An arginine on a strand of the bacterial bleomycin resistance protein stands out at this binding site, because the starting nanobody hydrogen bonds to it through the backbone of its CDR3 loop. Nearby, CDR1, CDR2 and part of the framework lie against the target's helices.

Target sequence: MSDTISHGIRFGRIAPTLSTRDLDRALAFYVGALGFRVAFRNGDPVGFVILRKDDAELHLTLQPRHRASPANVAHLMVDDVDALHALCKAHGLRIVRGVQDKEYGLRAFVFEDPDGNRIDVGQRLDL

Starting nanobody: QVQLQESGGGLVQTGGSLRLSCKASGRPSKAGVRAWSRQAPGKQREFVASISRSGSDAYYSGSVKGRFTVSRDNAKETVYLQMNDLKPEDSAVYYCAALDLDVTNSPEELDWYWGRGTQVTVSS

Predicted structure:
């Protein structure tokens, strides 16, 4: 019988915190173009926001010296990868990896947001 | 509270142009992201364009990119939507919106402030 360590602690969800050099620019994209809403804000002037859309939640923090990581910093599940991919291209965002059906059961692509944060996007292939 | 008033809508022929304006009042000088959306009869409201506070970053829906240009004049508290090469499918009520993070109201006011809308009708 294999043993699994149990702490009695139930985990919930975890949300990525993305850095932006320009909060208004990031909001024009995430809120304006993608339809997120601001669920929380902090700072004077505002330097941190929580964004939500449907089941998705992400956090933005103002970091004027932000340097983008070459690694994916978030994974986003959507119901229509092709539609989001087309929207990203229409806005001139860099597509790091084009749309592919992955062997692990997702249709996926990777884009960079306006601050160069790499977002891995997936859609479940099964019904 | 930010109050928004659209103007510049009307009837125009296919291929024509219109410029919409949206003036902000109440708390106008600090409004951050501004946007345009539209709603045709029997359809859901759809995103048209958004623009950052500085005006230097703009985003467009695929259906209007290359034909529409959003801009803003912060001294006049006004955002504009220049609509060129209009098509019958652009016919809708156009709404402007503002996102103002300096407001300290409840979470329900973290959504867009919307204007009353202006009708654009493109005849074939």
């Amino acid at each position: 019988m294999s043993d699994t360590i149990s702490h009695g602690i139930r985990f919930g969800r975890i949300a990525p915190t993305l850095s932006t050099r320009d909060l208004d620019r990031a909001l024009a994209f995430y809120v304006g173009a993608l339809g997120f809403r601001v669920a929380f804000r902090n700072g004077d002037p505002v330097g941190f926001v929580i964004l939500r859309k449907d089941d998705a939640e992400l956090h933005l923090t103002l970091q004027p010296r932000h340097r983008a990581s070459p690694a994916n910093v978030a994974h986003l599940m959507v119901d229509d990868v092709d539609a989001l991919h087309a929207l990203c291209k229409a806005h001139g965002l860099r597509i790091v990896r084009g749309v592919q059906d992955k062997e692990y059961g997702l249709r996926a692509f990777v884009f960079e947001d306006p601050d160069g944060n790499r977002i891995d996007v997936g859609q479940r292939l099964d019904l | 509270q930010v109050q928004l008033q659209e103007s510049g809508g009307g009837l125009v022929q296919t291929g024509g142009s219109l410029r919409l304006s949206c003036k902000a009042s109440g708390r106008p000088s600090k409004a951050g992201v501004r946007a345009w959306s539209r709603q045709a009869p029997g359809k859901q409201r759809e995103f048209v364009a958004s623009i950052s506070r500085s005006g230097s970053d703009a985003y467009y829906s695929g259906s209007v990119k290359g034909r529409f240009t959003v801009s803003r004049d912060n001294a006049k508290e006004t955002v504009y939507l220049q609509m060129n090469d209009l098509k019958p499918e652009d016919s809708a009520v156009y709404y402007c919106a503002a996102l103002d993070l300096d407001v300290t109201n409840s979470p329900e006011e973290l959504d867009w402030y919307w204007g009353r809308g202006t009708q654009v009708t493109v005849s074939s």

All structures here are modeled, so every effect on binding is a prediction rather than a measurement. Residues are numbered sequentially along each chain, not by an antibody scheme, and the target arginine is Arg41. Each substitution is made in the working design, the best one so far, and is compared with it.

What happens when p.Pro107Asn replaces a proline in CDR3 of the starting nanobody?

Prediction: Computed binding goes up, and this becomes the working design. Pro107 has no steady contact with the target, whereas Asn107 rests against target Phe40. Binder Asn105 and Ser106 also gain backbone hydrogen bonds to target Arg41, with Ser106 packing against it, while binder Leu99 loses touch with target Leu27. Proline restricts the backbone, so removing it may let the loop settle along the target strand.

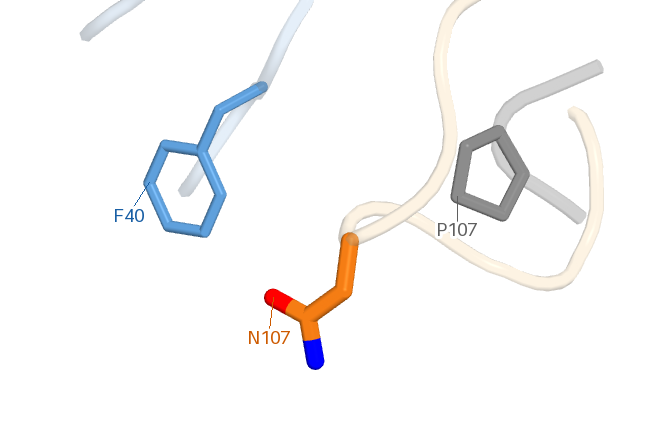
The p.Pro107Asn site, with the old binder laid onto the new pose, shows the old side chain in gray, the new one in orange and target Phe40 in blue. Dashes in these pictures mark polar contacts in a single prediction; the text counts only contacts that most of the models share.

How does the design fare when p.Gly32Asn adds an amide side chain to CDR1?

Prediction: It outperforms the working design in silico by a wide margin and takes its place. The binder's glycine only grazes target Asp24, on a helix, but asparagine forms a hydrogen bond with it. An amide is a good donor for a carboxylate, which probably explains the gain, even though binder Val33 stops touching Asp24.

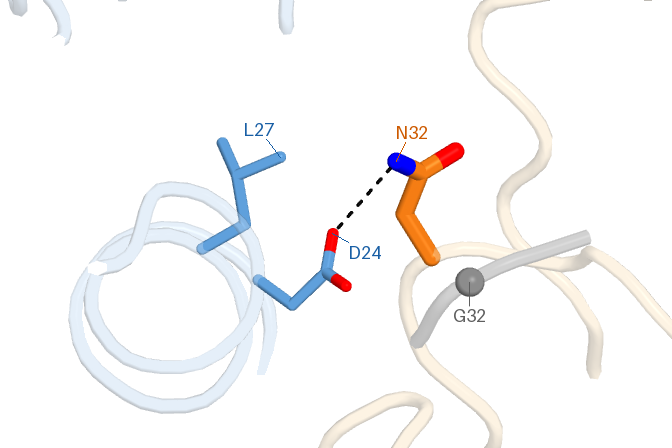
Substitution p.Gly32Asn is shown with target Asp24 and Leu27.

What does p.Arg53His do in CDR2?

Prediction: Computed binding goes down sharply, so Arg53 stays. Arginine both lies against target Asp24 and forms a salt bridge with it. Histidine keeps the packing but loses the bridge. It is shorter and mostly uncharged at neutral pH, which suggests that charge pairing is what counts here.

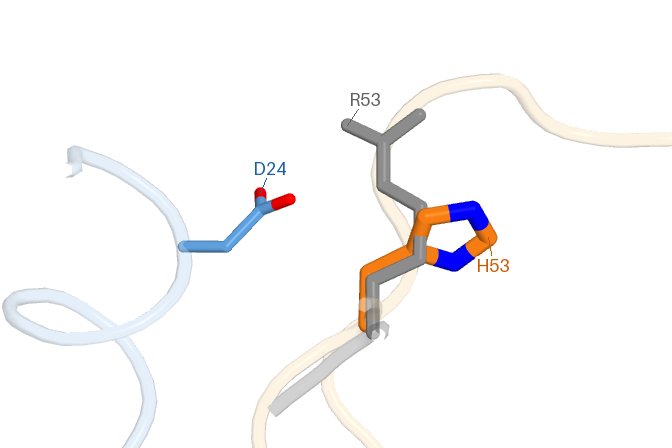
Target Asp24 appears beside p.Arg53His.

How does p.Asp57Tyr, trading a CDR2 acid for an aromatic ring, affect the design?

Prediction: The design underperforms heavily in silico, and Asp57 is kept. Aspartate sits against target Arg25, close to the like charge of target Asp22. Tyrosine removes that apparent repulsion and still touches Arg25, so the contacts do not explain the loss. The acid may benefit from the nearby positive arginine, although no salt bridge is modeled.

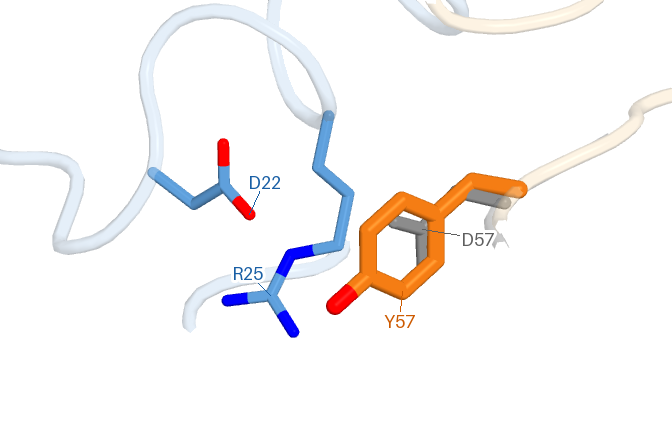
Substitution p.Asp57Tyr is drawn with target Asp22 and Arg25.

What follows from p.Trp112Asn near the end of CDR3?

Prediction: Computed binding goes down a long way, and the tryptophan remains. Trp112 covers target Val31 and Gly32 on a helix, while the small, polar asparagine hardly reaches Val31. Binder Leu99 gains contact with target Val38, but binder Asn32 loses its hydrogen bond to target Asp24, and binder Glu109 its packing against target Arg37. The large ring probably both buries nonpolar surface and steadies the wider interface.

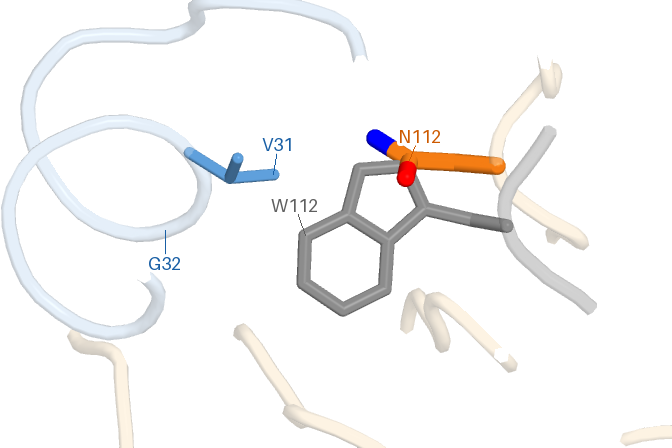
This view of p.Trp112Asn includes target Val31 and Gly32.

What is the effect of putting a larger side chain into CDR1 with p.Asn32Tyr?

Prediction: This design greatly underperforms the working design in silico and is set aside. Tyrosine leans on target Leu27 but gives up the hydrogen bond that Asn32 makes to target Asp24. The new nonpolar contact seems a poor exchange for a well-placed polar one.

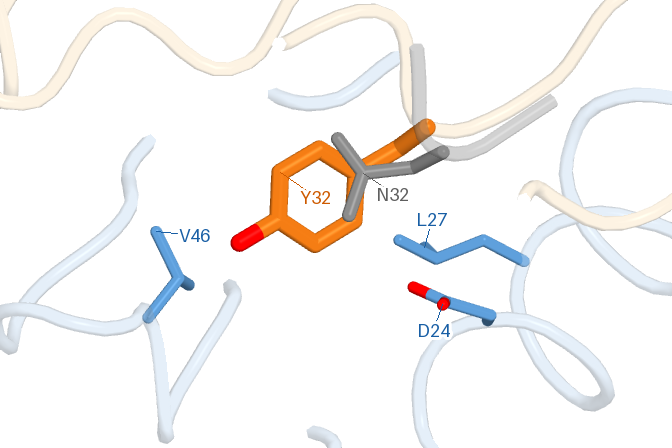
Target Asp24, Leu27 and Val46 are shown with p.Asn32Tyr.

Does lengthening a polar CDR3 side chain with p.Ser106Gln make a difference?

Prediction: Computed binding is about the same, and Ser106 stays. In this comparison serine only brushes target Arg41, whereas glutamine packs against it and hydrogen bonds to the backbone of target Gly43. The added contacts bring no clear benefit, perhaps because ordering a flexible side chain and stripping its water cost as much as they return.

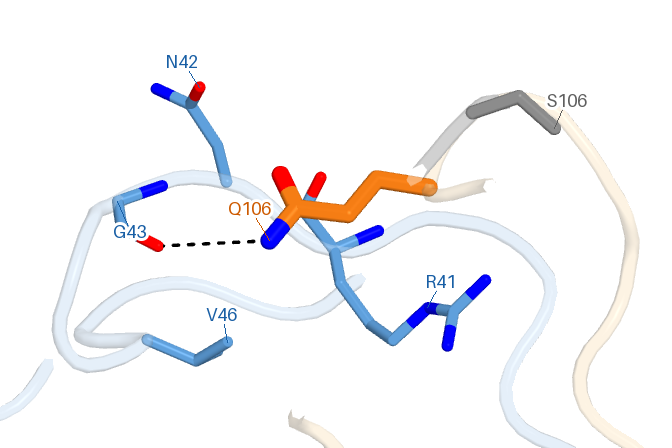
Substitution p.Ser106Gln appears with target Arg41, Asn42, Gly43 and Val46.

What happens when p.Thr104Gly removes a side chain from CDR3?

Prediction: The new design outperforms the working design in silico, and Gly104 is carried forward. Threonine makes no lasting target contact, and glycine only skims target Arg41, while binder Glu109 loses contact with target Ala39. These changes do not account for the gain. Glycine may allow a backbone shape that fits the loop more comfortably around Arg41.

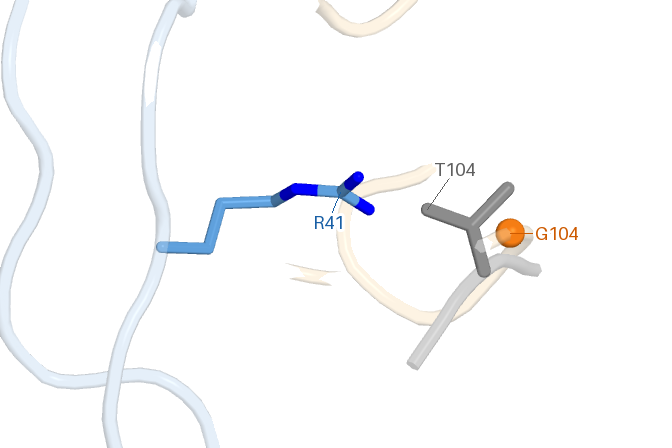
The site of p.Thr104Gly is shown with target Arg41.

How does a small hydroxyl side chain fare in CDR2 with p.Arg53Thr?

Prediction: Computed binding goes down steeply, leaving Arg53 in place. Threonine touches target Asp24 and hydrogen bonds to it, but the salt bridge is gone, as is the contact between binder Leu101 and target Val49. Taken with the histidine result, this suggests that neither packing nor a neutral hydrogen bond replaces arginine's charge and reach.

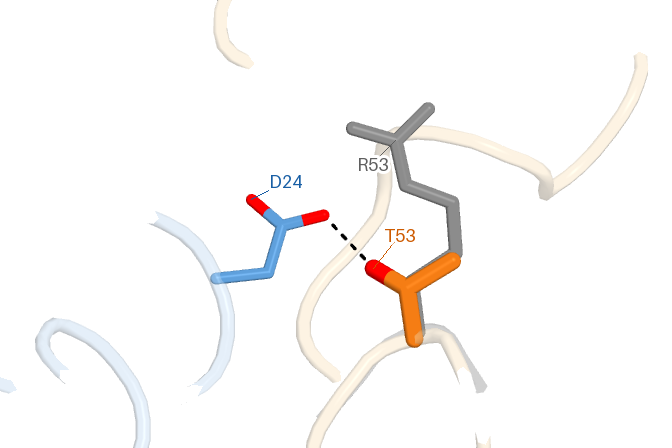
Substitution p.Arg53Thr is drawn beside target Asp24.

What comes of p.Glu109Leu, which makes a charged CDR3 position nonpolar?

Prediction: The two designs are roughly level in silico, so Glu109 is retained. Glutamate lies against target Arg37 and forms a salt bridge with it. Leucine cannot make the bridge but touches both Arg37 and target Ala39, while binder Glu108 loses a backbone hydrogen bond to target Arg41. Broader packing on the strand may offset the polar losses.

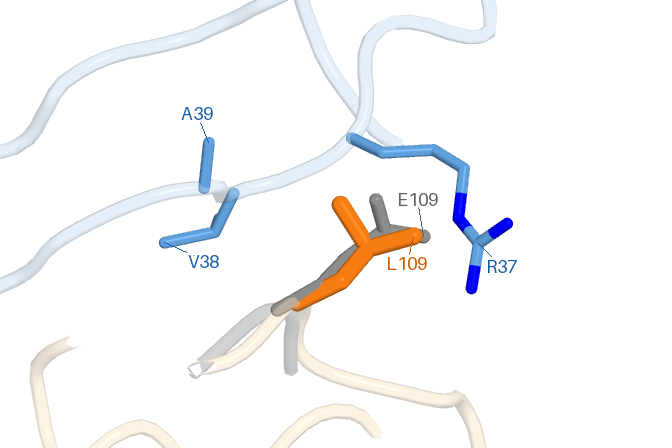
Target Arg37, Val38 and Ala39 accompany p.Glu109Leu.

How does the design respond to p.Tyr59Leu in CDR2?

Prediction: It underperforms in silico, and the working design keeps Tyr59. Tyrosine spans target Ala28, Phe29, Ala33 and His91, all in helices. Leucine holds on to these except for Ala33. Binder Phe47 picks up target His91, but binder Ser50 parts from target Gly32. A broad, flat ring appears to fill this surface better than a shorter, branched side chain.

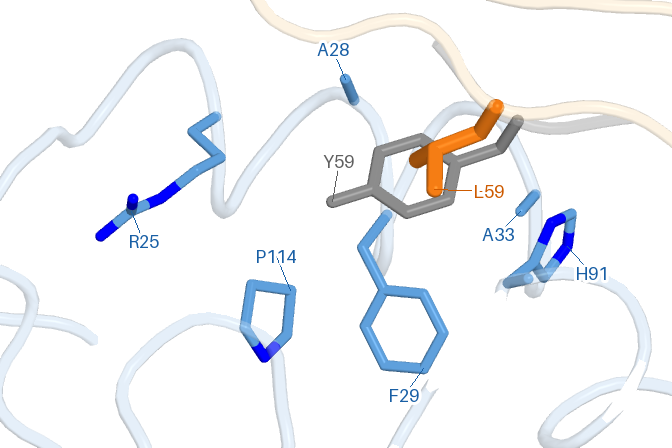
Substitution p.Tyr59Leu is shown among target Arg25, Ala28, Phe29, Ala33, His91 and Pro114.

What does adding a negative charge to CDR3 with p.Ser106Asp do?

Prediction: Computed binding hardly moves, and the substitution is not adopted. In the current working design, Ser106 rests on target Arg41 and shares a backbone-to-backbone hydrogen bond with it. Aspartate does the same without forming a salt bridge, and binder Leu101 loses contact with target Val49. Since serine, glutamine and aspartate fare alike, the choice of polar side chain seems to matter little here.

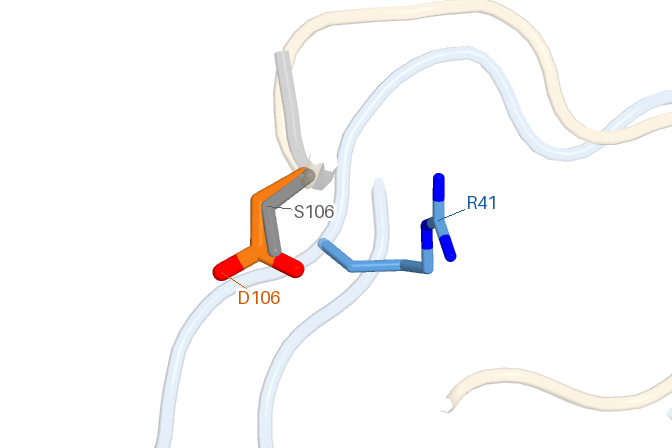
This view shows p.Ser106Asp and target Arg41.

How does a flexible, nonpolar side chain perform in CDR3 with p.Glu109Met?

Prediction: It about matches the working design in silico, and Glu109 again stays. Methionine trades the salt bridge to target Arg37 for packing along target Arg37, Val38 and Ala39. Elsewhere, binder Ser50 gains packing against target Ala28, and binder Tyr59 loses target Ala33. As with leucine, nonpolar contact appears to be worth about as much as the charge pair.

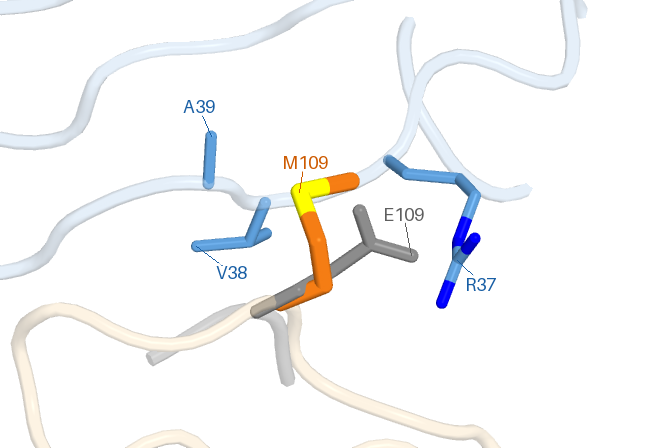
Substitution p.Glu109Met appears with target Arg37, Val38 and Ala39.

What happens when p.Asn32Asp turns the CDR1 amide into an acid?

Prediction: Computed binding goes down by a large amount, so Asn32 is kept. Aspartate is nearly the same size, yet it loses the hydrogen bond to target Asp24 and scarcely meets that residue. Binder Arg53 also loses its salt bridge to Asp24, and binder Leu101 comes away from target Val38 and Val49. Repulsion between the acids is a likely cause. Glycine, tyrosine and aspartate all lack asparagine's hydrogen bond, and all fall far behind it.

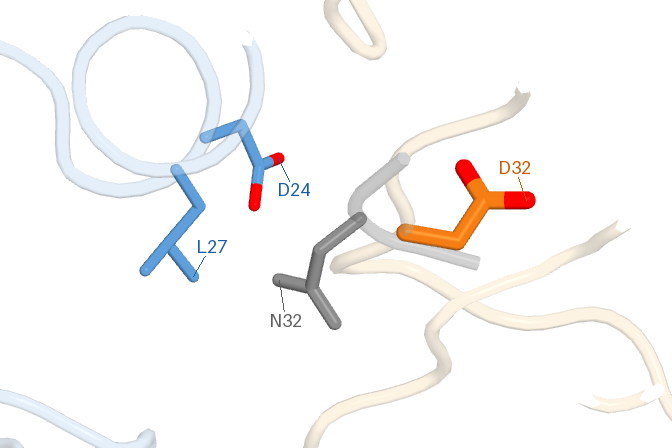
Target Asp24 and Leu27 are drawn with p.Asn32Asp.

What is the effect of slightly enlarging a CDR3 side chain with p.Val103Ile?

Prediction: Computed binding is essentially unchanged, and Val103 remains. Both residues hydrogen bond to target Arg41 through their backbone, an interaction that presumably has no use for the extra carbon.

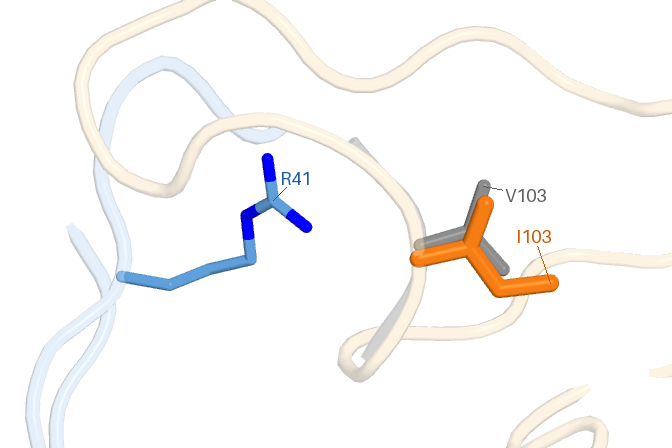
Substitution p.Val103Ile is shown next to target Arg41.

The best design overall carries p.Pro107Asn, p.Gly32Asn and p.Thr104Gly. It far outperforms the starting nanobody in silico, and its interface is modeled with confidence.

Final sequence: QVQLQESGGGLVQTGGSLRLSCKASGRPSKANVRAWSRQAPGKQREFVASISRSGSDAYYSGSVKGRFTVSRDNAKETVYLQMNDLKPEDSAVYYCAALDLDVGNSNEELDWYWGRGTQVTVSS

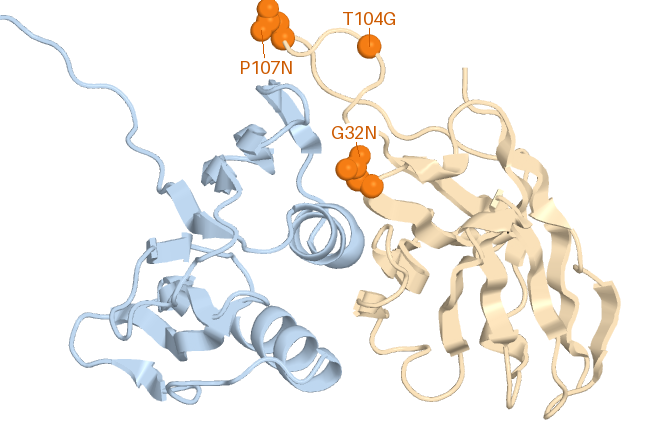
The whole final complex shows the target in pale blue and the binder in pale orange, with side chains that differ from the start as orange spheres.

The predictions favor a binder that meets target Asp24 with both a neutral hydrogen bond donor, Asn32, and a long, positively charged side chain, Arg53. On the helices they favor large aromatic residues, with binder Tyr59 across target Ala28, Phe29, Ala33 and His91, and binder Trp112 over target Val31. Around target Arg41, CDR3 makes its hydrogen bonds through the backbone, while binder Leu101 packs into the neighboring nonpolar surface. This loop does better with Gly104 and Asn107, possibly because they free its backbone.

There is latitude at binder positions 103, 106 and 109, where the tested replacements leave computed binding about level even when they add contacts. The changes to avoid, as modeled, are an acid, a bulky ring or a bare glycine at binder position 32, loss of the positive charge at 53, smaller side chains in place of the rings at 59 and 112, and tyrosine in place of Asp57, despite that aspartate's like-charged neighbor on the target.